Scientist: The target is a Pyronemataceae protein similar to the ankyrin repeat protein YAR1, possibly just one domain: MTTTYTPATLSEEQIDDLLYFARAGETDDFLKTLEDIKTATKSNGIEILLATRDEHSSNSVLHMTAANGHLELTKKILSILPAPPTPDAVPFELLSQKNSGGNTPLHWAALNGHLEVVKILVMAANADPTITNNVGHDAVYEAQLNDKNDVVDWLLKHCDGLEEVVAGDLGEAEGAEASGDAEEEVETIDMDDEEAAREKLKQLAV

The starting binder is a nanobody, numbered sequentially along its chain: QVQLVESGGGLVQAEGSLRLSCLVSGDLSDFLSIGWYRQAPGKQREFVARIVGEDFLQYADSVRGRFTISKDNSKKTLYLQMGSLQPEDTAVYYCRLYKSGTYWGQGTQVTVSS

In silico complex, binder last:
């Protein structure tokens, strides 16, 4: 049985407010704003979430919560979306939407090491870890490039169709020897810096 | 080997209620997903409700608002509270546990008369 959803028509302010609260992980403010928008537009939550895309980056609310590790708000958003009826069901389209870099929400959770978000996206929503971004990387590859080994291990153990990327494919210089001591503070990549982050990842892979 | 036993099925009138139980021989927290599926005569087994991780609840659209899944870790028991039952809810209900593989119970019959 296939249900088709049409994105709602939202104002720029409505989109910006939802994306702001999703990035910040402000669950109560996000949910209140969503209810206000339902009333104003007479649209349901699914239609509103589908319409909520950043004009420039194409990030959705799931990109925002996944990249920033907001597990509680991610769970709330998934509760609004249709649940996949079987482990092999095609995920709802928001789970597979690519931003301007070709990254899905799962890519962002994986590259930033948000293991519990990775788990819920895969187990509750059938997020597809085999999707590749604009440089041909799946979520495992991005997690490996960023030394998120718990995410790599979890994805390889629980998802079919994935292979660990061998050291030669990541580049000969990949690894912990590139890390400095305690003064290196970048453990996650800010979504506003995606282009700079991708350039840094290419440098580590080479 | 994990064992599971469903109970609580039976015959109930439309608009009635039932509570299903699934007693598990191991700790519920060891599973990535635990839940309920059902199979009506002549139909494929379908998802009803599940708990993903410790506390994330999901429901099929056909039962949302009428059924409630819950668990009691100390009793090693998964529950399905079914309210506002209709004849189309008639099915064999199965408990499912997932960790690295799937474990199914033998099922419990629920029959809703009009």
């Amino acid at each position: 049985m296939t249900t088709t959803y049409t994105p709602a028509t939202l104002s720029e302010e409505q989109i910006d407010d939802l994306l702001y609260f999703a990035r910040a992980g402000e669950t109560d403010d996000f949910l209140k704003t969503l209810e206000d928008i339902k009333t104003a537009t007479k649209s349901n939550g699914i239609e509103i979430l589908l319409a909520t895309r950043d004009e420039h980056s194409s990030n959705s609310v799931l990109h925002m919560t996944a990249a920033n590790g907001h597990l509680e708000l991610t769970k709330k958003i998934l509760s609004i979306l249709p649940a996949p009826p079987t482990p092999d069901a095609v995920p709802f389209e928001l789970l597979s939407q690519k931003n301007s870099g070709g990254n899905t929400p799962l890519h962002w959770a994986a590259l930033n090491g948000h293991l519990e978000v990775v788990k819920i996206l895969v187990m509750a929503a059938n997020a597809d870890p085999t999707i590749t971004n604009n440089v041909g990387h799946d979520a495992v590859y991005e997690a490996q490039l960023n030394d998120k080994n718990d995410v790599v291990d979890w994805l390889l153990k629980h998802c079919d169709g994935l292979e660990e990327v061998v050291a030669g494919d990541l580049g000969e210089a990949e690894g912990a020897e590139a890390s400095g001591d305690a003064e290196e503070e970048v453990e996650t990549i800010d979504m506003d810096d995606e282009e700079a982050a991708r350039e840094k990842l290419k440098q580590l892979a080479v | 080997q994990v064992q599971l036993v469903e109970s609580g099925g039976g015959l109930v009138q439309a608009e009635g209620s039932l509570r299903l139980s699934c007693l598990v021989s191991g700790d519920l927290s060891d599973f990535l997903s635990i839940g309920w599926y059902r199979q009506a005569p002549g139909k494929q087994r379908e998802f009803v409700a599940r708990i993903v991780g410790e506390d994330f609840l999901q429901y099929a659209d056909s039962v949302r608002g009428r059924f409630t899944i819950s668990k009691d870790n100390s009793k090693k028991t998964l529950y399905l509270q079914m309210g506002s039952l209709q004849p189309e809810d008639t099915a064999v209900y199965y408990c499912r546990l997932y960790k690295s593989g799937t474990y199914w119970g033998q099922g419990t019959q629920v029959t809703v008369s009009s």

Where does it sit?

Colleague: On helical target residues including K75, L78, I120, M123, A124 and H158, and a loop containing A83 to P85. The binder's CDR2 supplies most contacts, with F56 on a largely hydrophobic patch and D55 pairing with target K75. All structures and binding effects here are computed, with no experimental measurements behind them.

Scientist: Would I34L+Y98R+S100R mature affinity?

Colleague: No, predicted affinity erodes sharply. Y98 in CDR3 originally rests on target M123, while I34 and S100 make no steady contact. The variant has no reliable pose, so contacts cannot explain the loss.

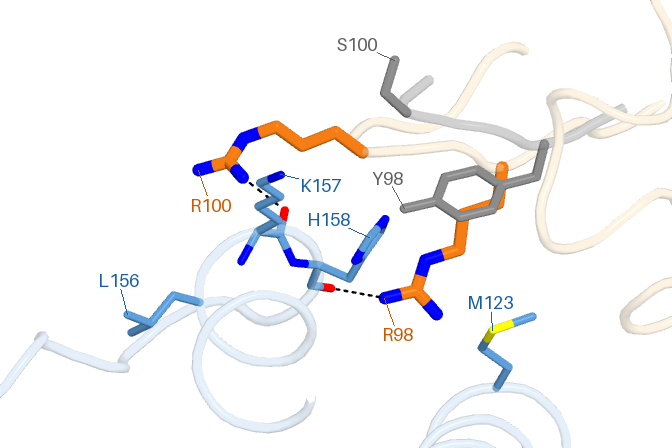
S100R and Y98R near target M123, K157 and H158, with old side chains gray, new ones orange and target residues blue. Only one of the repeated predictions is pictured each time, with dashes for its possible hydrogen bonds; a bond that most other predictions lack is treated as absent in the text.

Scientist: Does I34L+G53L+Y98R tend to improve or spoil binding?

Colleague: It improves predicted binding greatly and becomes the baseline. L53 adds a side chain in CDR2 that packs against target K119 and I120, plausibly burying nonpolar surface. R98 keeps the M123 contact and hydrogen-bonds to the target's H158 backbone, while L34 makes no steady contact. Binder R50 also gains a bond to the M123 backbone. The previous step shares I34L+Y98R, so the difference lies in adding L53, omitting R100, or both.

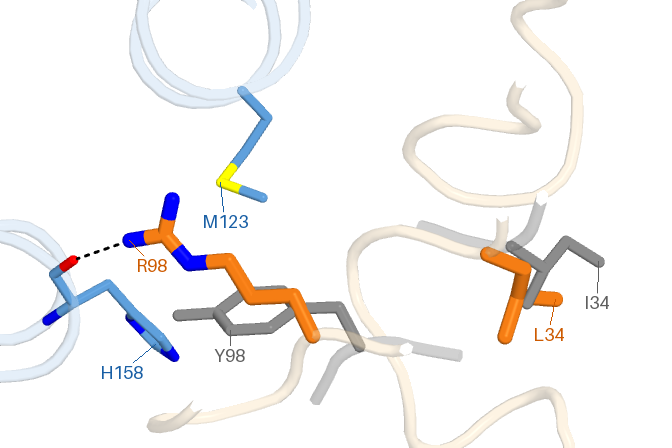
Y98R and I34L with target M123 and H158.

Scientist: Does L32F+S33W+R50K compromise binding relative to the baseline?

Colleague: Yes, in the prediction it does. In CDR1, F32 adds target W154 to leucine's contacts with M123 and H158, and W33 bonds to the M123 backbone. But K50 keeps only the second of arginine's backbone bonds to M123 and A124, and binder Q58 loses A124. Those losses may outweigh the gains.

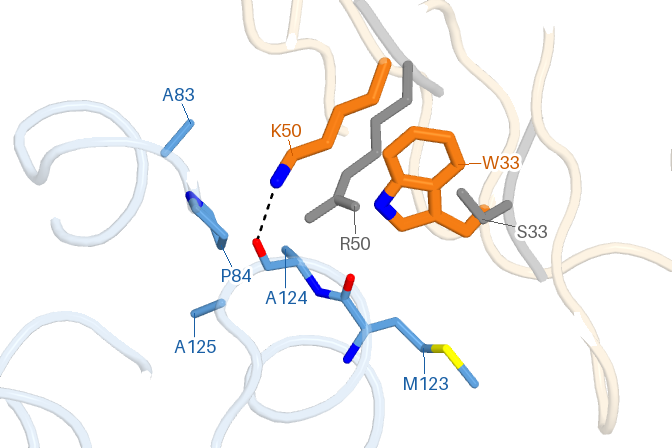
R50K and S33W with target P84, M123 and A124.

Scientist: Is L28I+D30N+S100D predicted to bind less well than the baseline?

Colleague: No, better binding is predicted, and this becomes the baseline. Positions 28 and 30 in CDR1 make no steady contact before or after, and D100 loses serine's faint touch on target H158. The contacts don't explain the gain.

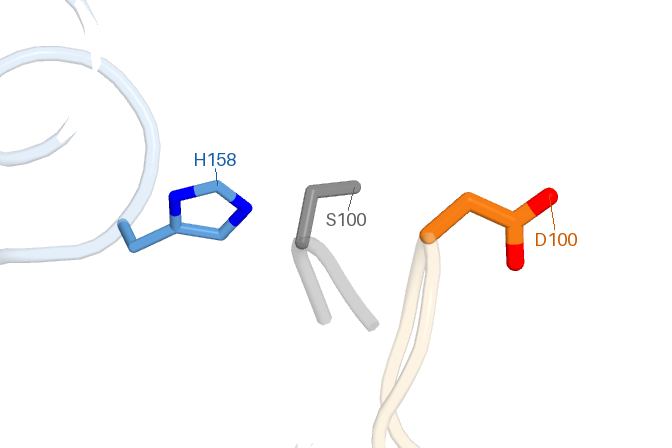
S100D beside target H158.

Scientist: Does R50F+F56Q+R96Y push affinity up or down?

Colleague: Far down, by prediction, with no dependable pose. Phenylalanine cannot make R50's hydrogen bonds, glutamine is a polar substitute for F56's ring on target K75, L78, I120 and A124, and CDR3's R96 normally lies against target P87. Any of these could matter.

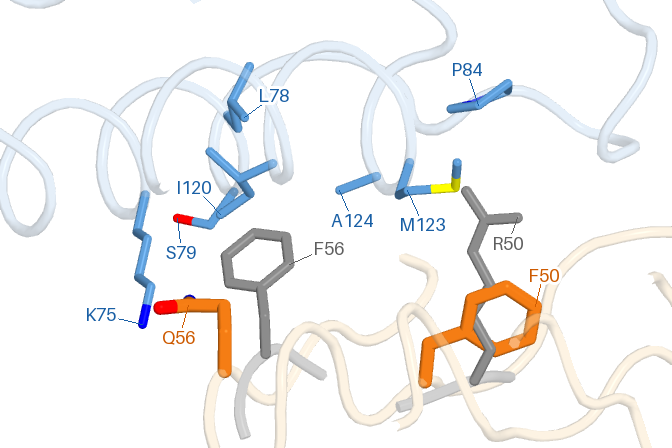
F56Q and R50F with target L78, I120, M123 and A124.

Scientist: Is L53I+E54D+R98G an affinity-maturing change?

Colleague: No, computed affinity drops steeply. I53 keeps target K119 and I120 and adds M123, while position 54 still has no steady contact. G98 loses both M123 and H158, and binder R50 trades its two backbone bonds for one to target P84. Removing the long arginine at 98 is a plausible cause.

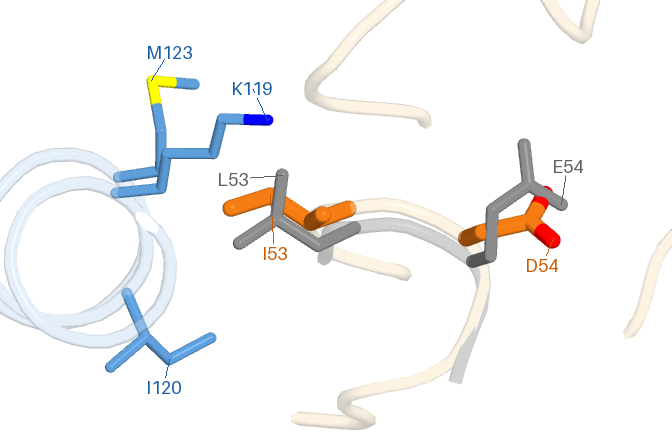
L53I and E54D with target K119, I120 and M123.

Scientist: Is V52Y+L53V+D55M likely to help or spoil binding?

Colleague: It is predicted to spoil it badly. V52 sits on target M123 and A124, whereas tyrosine lies against L78, S79 and A124 in a shifted pose, perhaps for lack of room. V53 moves from K119 and I120 to K75, and neutral M55 loses the salt bridge.

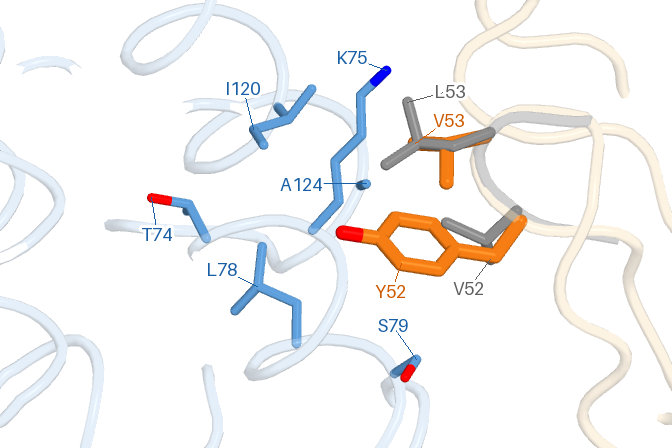
V52Y and L53V with target K75, L78, S79 and A124, the old binder overlaid on the new pose.

Scientist: Does L53P+D55N+K99L compromise binding?

Colleague: Yes, severely in the model. P53 keeps target K119 but exchanges I120 for M123. N55 lacks the charge to pair with K75, and L99 loses lysine's light contact with H158. Framework residue F47 also lets go of target A83 and P85, so the disruption extends beyond the mutations.

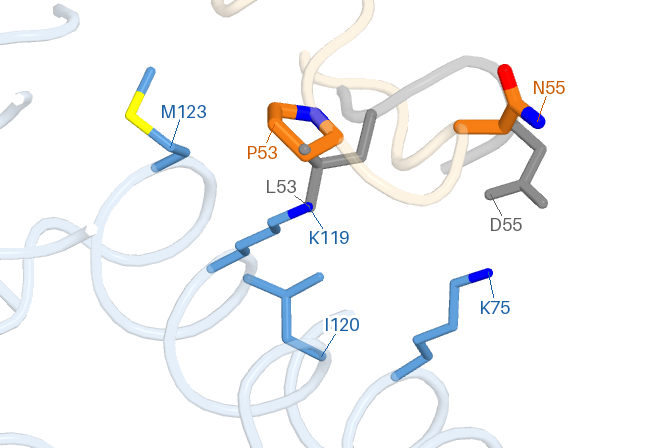
L53P and D55N with target K75, K119, I120 and M123.

Scientist: Would you expect N30D+L32D+T102V to bind less well than the baseline?

Colleague: Yes, its predicted binding is weaker. D32 keeps target M123 but loses H158, and a short, charged side chain probably covers this surface less well than leucine. Positions 30 and 102 make no steady contact either way, though indirect effects remain possible.

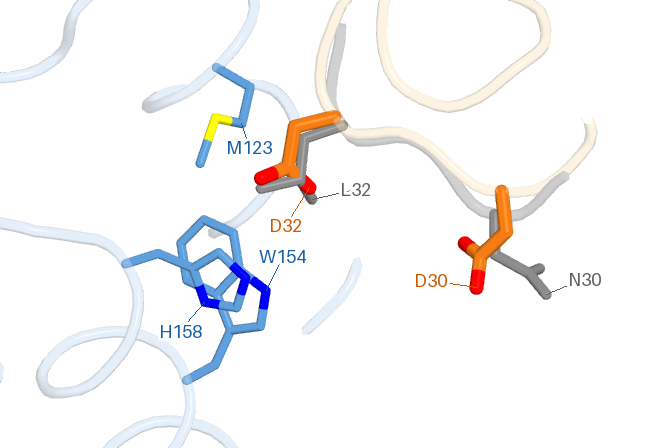
L32D and N30D with target M123, W154 and H158.

Scientist: Which way does V52W+F56Q+Y59L move affinity?

Colleague: Steeply down, the prediction says. Like tyrosine earlier, W52 leaves target M123 for L78 and S79 as the pose shifts. Q56 merely grazes S79, giving up phenylalanine's whole patch, and L59 loses a marginal contact with A83. Crowding at 52 and lost packing at 56 could both contribute.

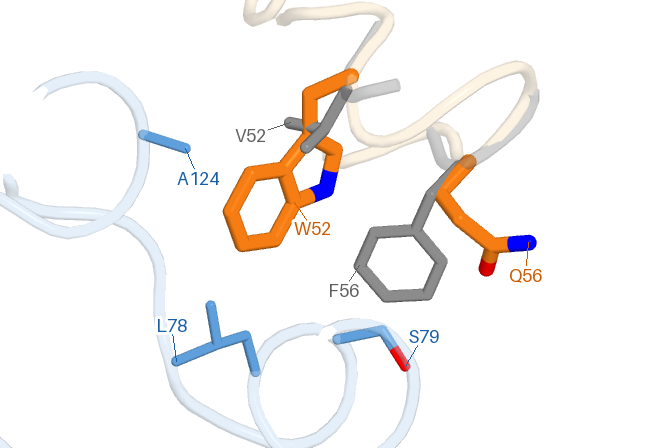
V52W and F56Q with target L78, S79 and A124, the old binder overlaid on the new pose.

Scientist: Would L32D+L53I+R98K count as affinity maturation?

Colleague: No, modelled affinity erodes heavily. D32 now hydrogen-bonds to target W154 and H158, and I53 retains K119 and I120. But K98 only brushes M123 and H158, the pose shifts, and binder F47 leaves A83 and P85. Positive charge alone seems not to reproduce arginine's contacts.

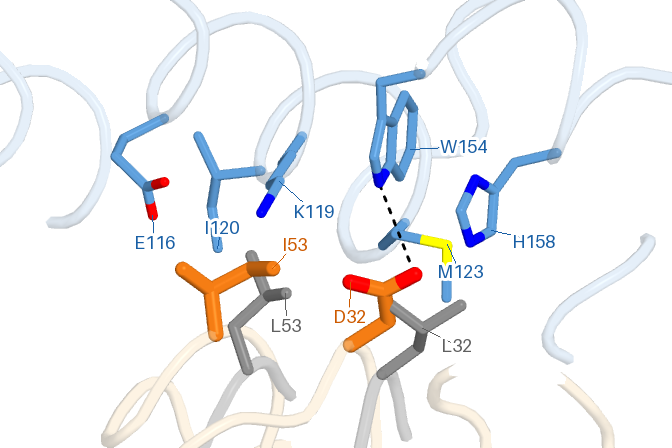
L32D and L53I with target K119, I120, M123, W154 and H158.

Scientist: Does R50D+V52I+Y59L tend to improve binding or harm it?

Colleague: It tends to harm it, as modelled. I52 preserves valine's contacts, and position 59 still skims target A83. D50 loses both backbone bonds, probably because aspartate is short and cannot donate to carbonyls. Binder R98 also loses its bond to target H158.

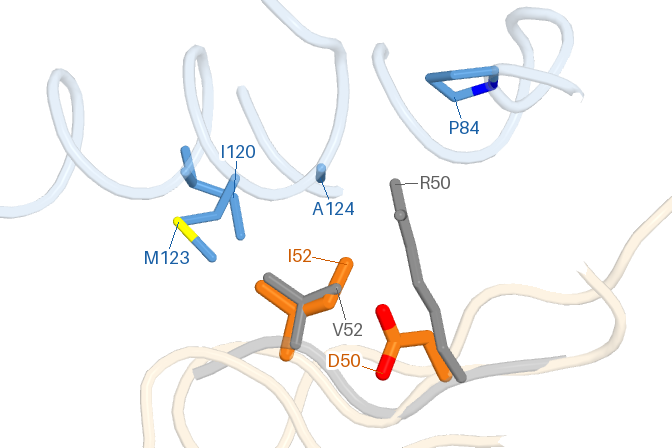
V52I and R50D with target M123 and A124.

Scientist: Is binding compromised by V52A+L53I+R96H?

Colleague: Yes, a large loss is predicted. A52 keeps target A124 but loses M123, which I53 picks up, and H96 loses P87. The pose shifts, and binder F47 loses its backbone bond to target P85. The smaller side chains at 52 and 96 may leave too little support.

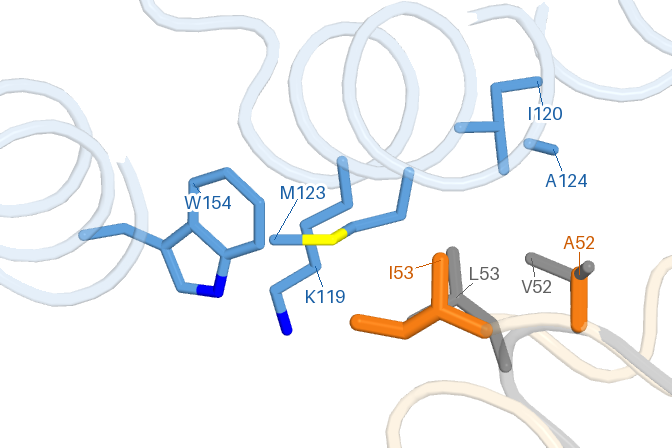
L53I and V52A with target K119, I120, M123 and A124.

Scientist: Is L32H+F56Y+Q58W expected to bind less well than the baseline?

Colleague: Yes, much poorer binding is predicted, and no convincing pose emerges. Positions 32 and 56 become more polar. Tryptophan replaces CDR2's Q58, which touches target A83 and bonds to the A124 backbone. Without a pose, the cause stays open.

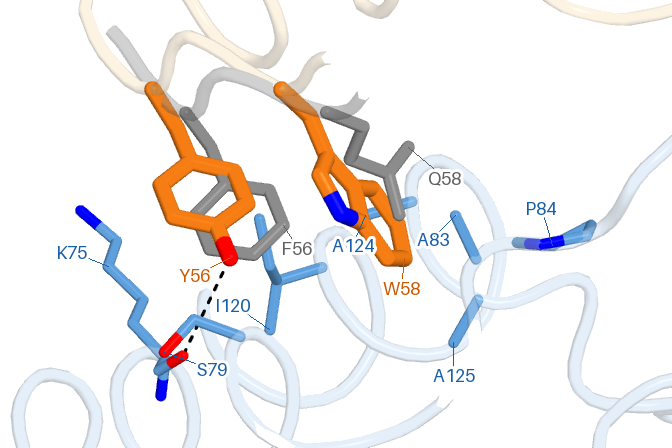
F56Y and Q58W with target K75, A83, I120 and A124.

Scientist: Do you see L32F+L53G+Q58A pushing affinity up or down?

Colleague: Far down, computationally, again without a trustworthy pose. Glycine removes the side chain that covers target K119 and I120, and alanine cannot make Q58's side-chain hydrogen bonds. F32 has a pose in an earlier step, so those trims are plausible suspects.

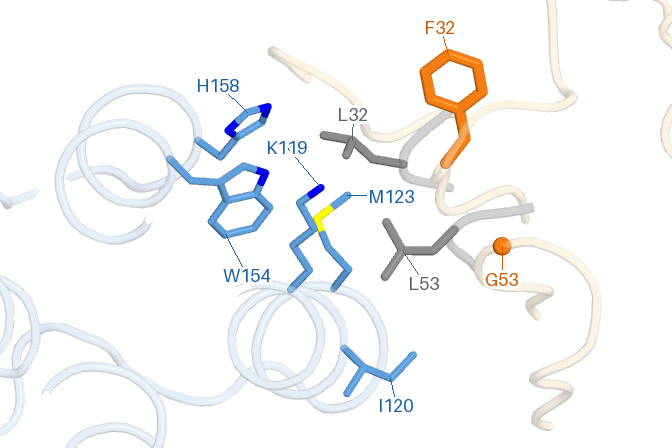
L32F and L53G with target K119, I120, M123 and H158.

Scientist: Does R50M+F56W+R96L mature affinity?

Colleague: No, predicted affinity falls a long way. W56 reaches the same target residues as phenylalanine, but M50 loses its bonds to M123 and A124, and L96 hardly reaches P87. Binder Q58 trades target A124 for S79. Keeping an aromatic at 56 appears insufficient when these other contacts go.

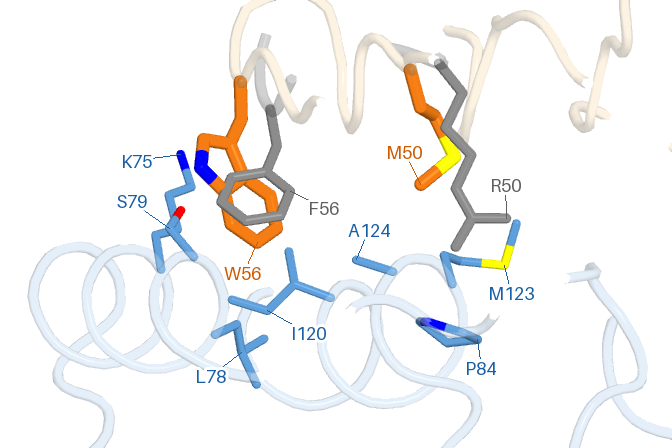
F56W and R50M with target K75, L78, I120, M123 and A124.

Scientist: Would L32F+R50I+R96Y improve or spoil binding?

Colleague: It spoils predicted binding. F32 again adds target W154, and Y96 keeps P87, but I50 makes no steady contact. The extra packing apparently does not make up for arginine's lost hydrogen bonds.

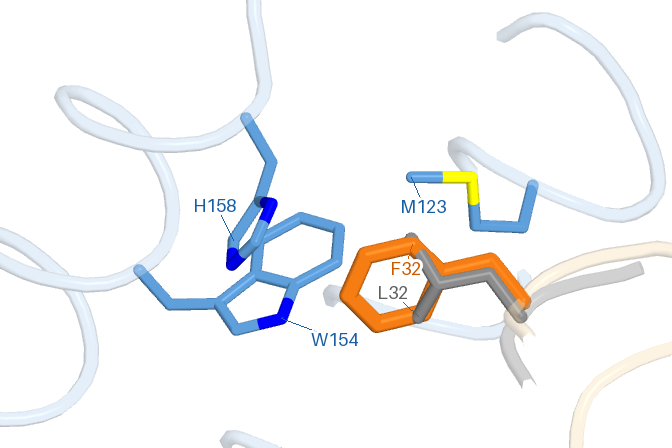
L32F with target M123, W154 and H158.

Scientist: Which design comes out best?

Colleague: The one carrying L28I+D30N+I34L+G53L+Y98R+S100D, which has a confidently modelled interface and is predicted to bind far better than the start: QVQLVESGGGLVQAEGSLRLSCLVSGDISNFLSLGWYRQAPGKQREFVARIVLEDFLQYADSVRGRFTISKDNSKKTLYLQMGSLQPEDTAVYYCRLRKDGTYWGQGTQVTVSS

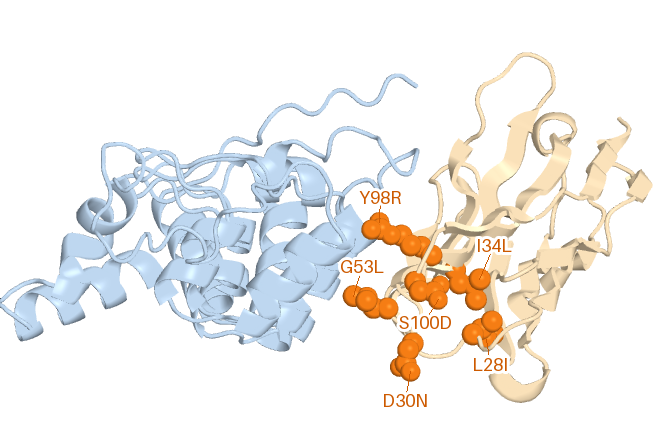
The final complex, with the target pale blue, the binder pale orange and side chains differing from the start as orange spheres.

Scientist: What does this target want from a binder?

Colleague: Every step combines mutations, so individual preferences are inferences. The predictions favor hydrophobic cover over target L78, I120, M123 and A124, from a compact valine at binder position 52, leucine at 53 and phenylalanine at 56, with L32 spanning M123 and H158.

Around that patch, they favor side chains that hydrogen-bond to the target's backbone: R50 to M123 and A124, Q58 to A124, and R98 to H158. Acidic D55 pairs with target K75, while binder F47, Y37 and R96 hold the loop from A83 to P87.

They disfavor bulky aromatics at 52, aspartate at 32, glutamine at 56, losing the charge at 55, and replacing the arginines at 50 or 98, even with lysine. New contacts offer little predicted benefit when these existing ones are lost.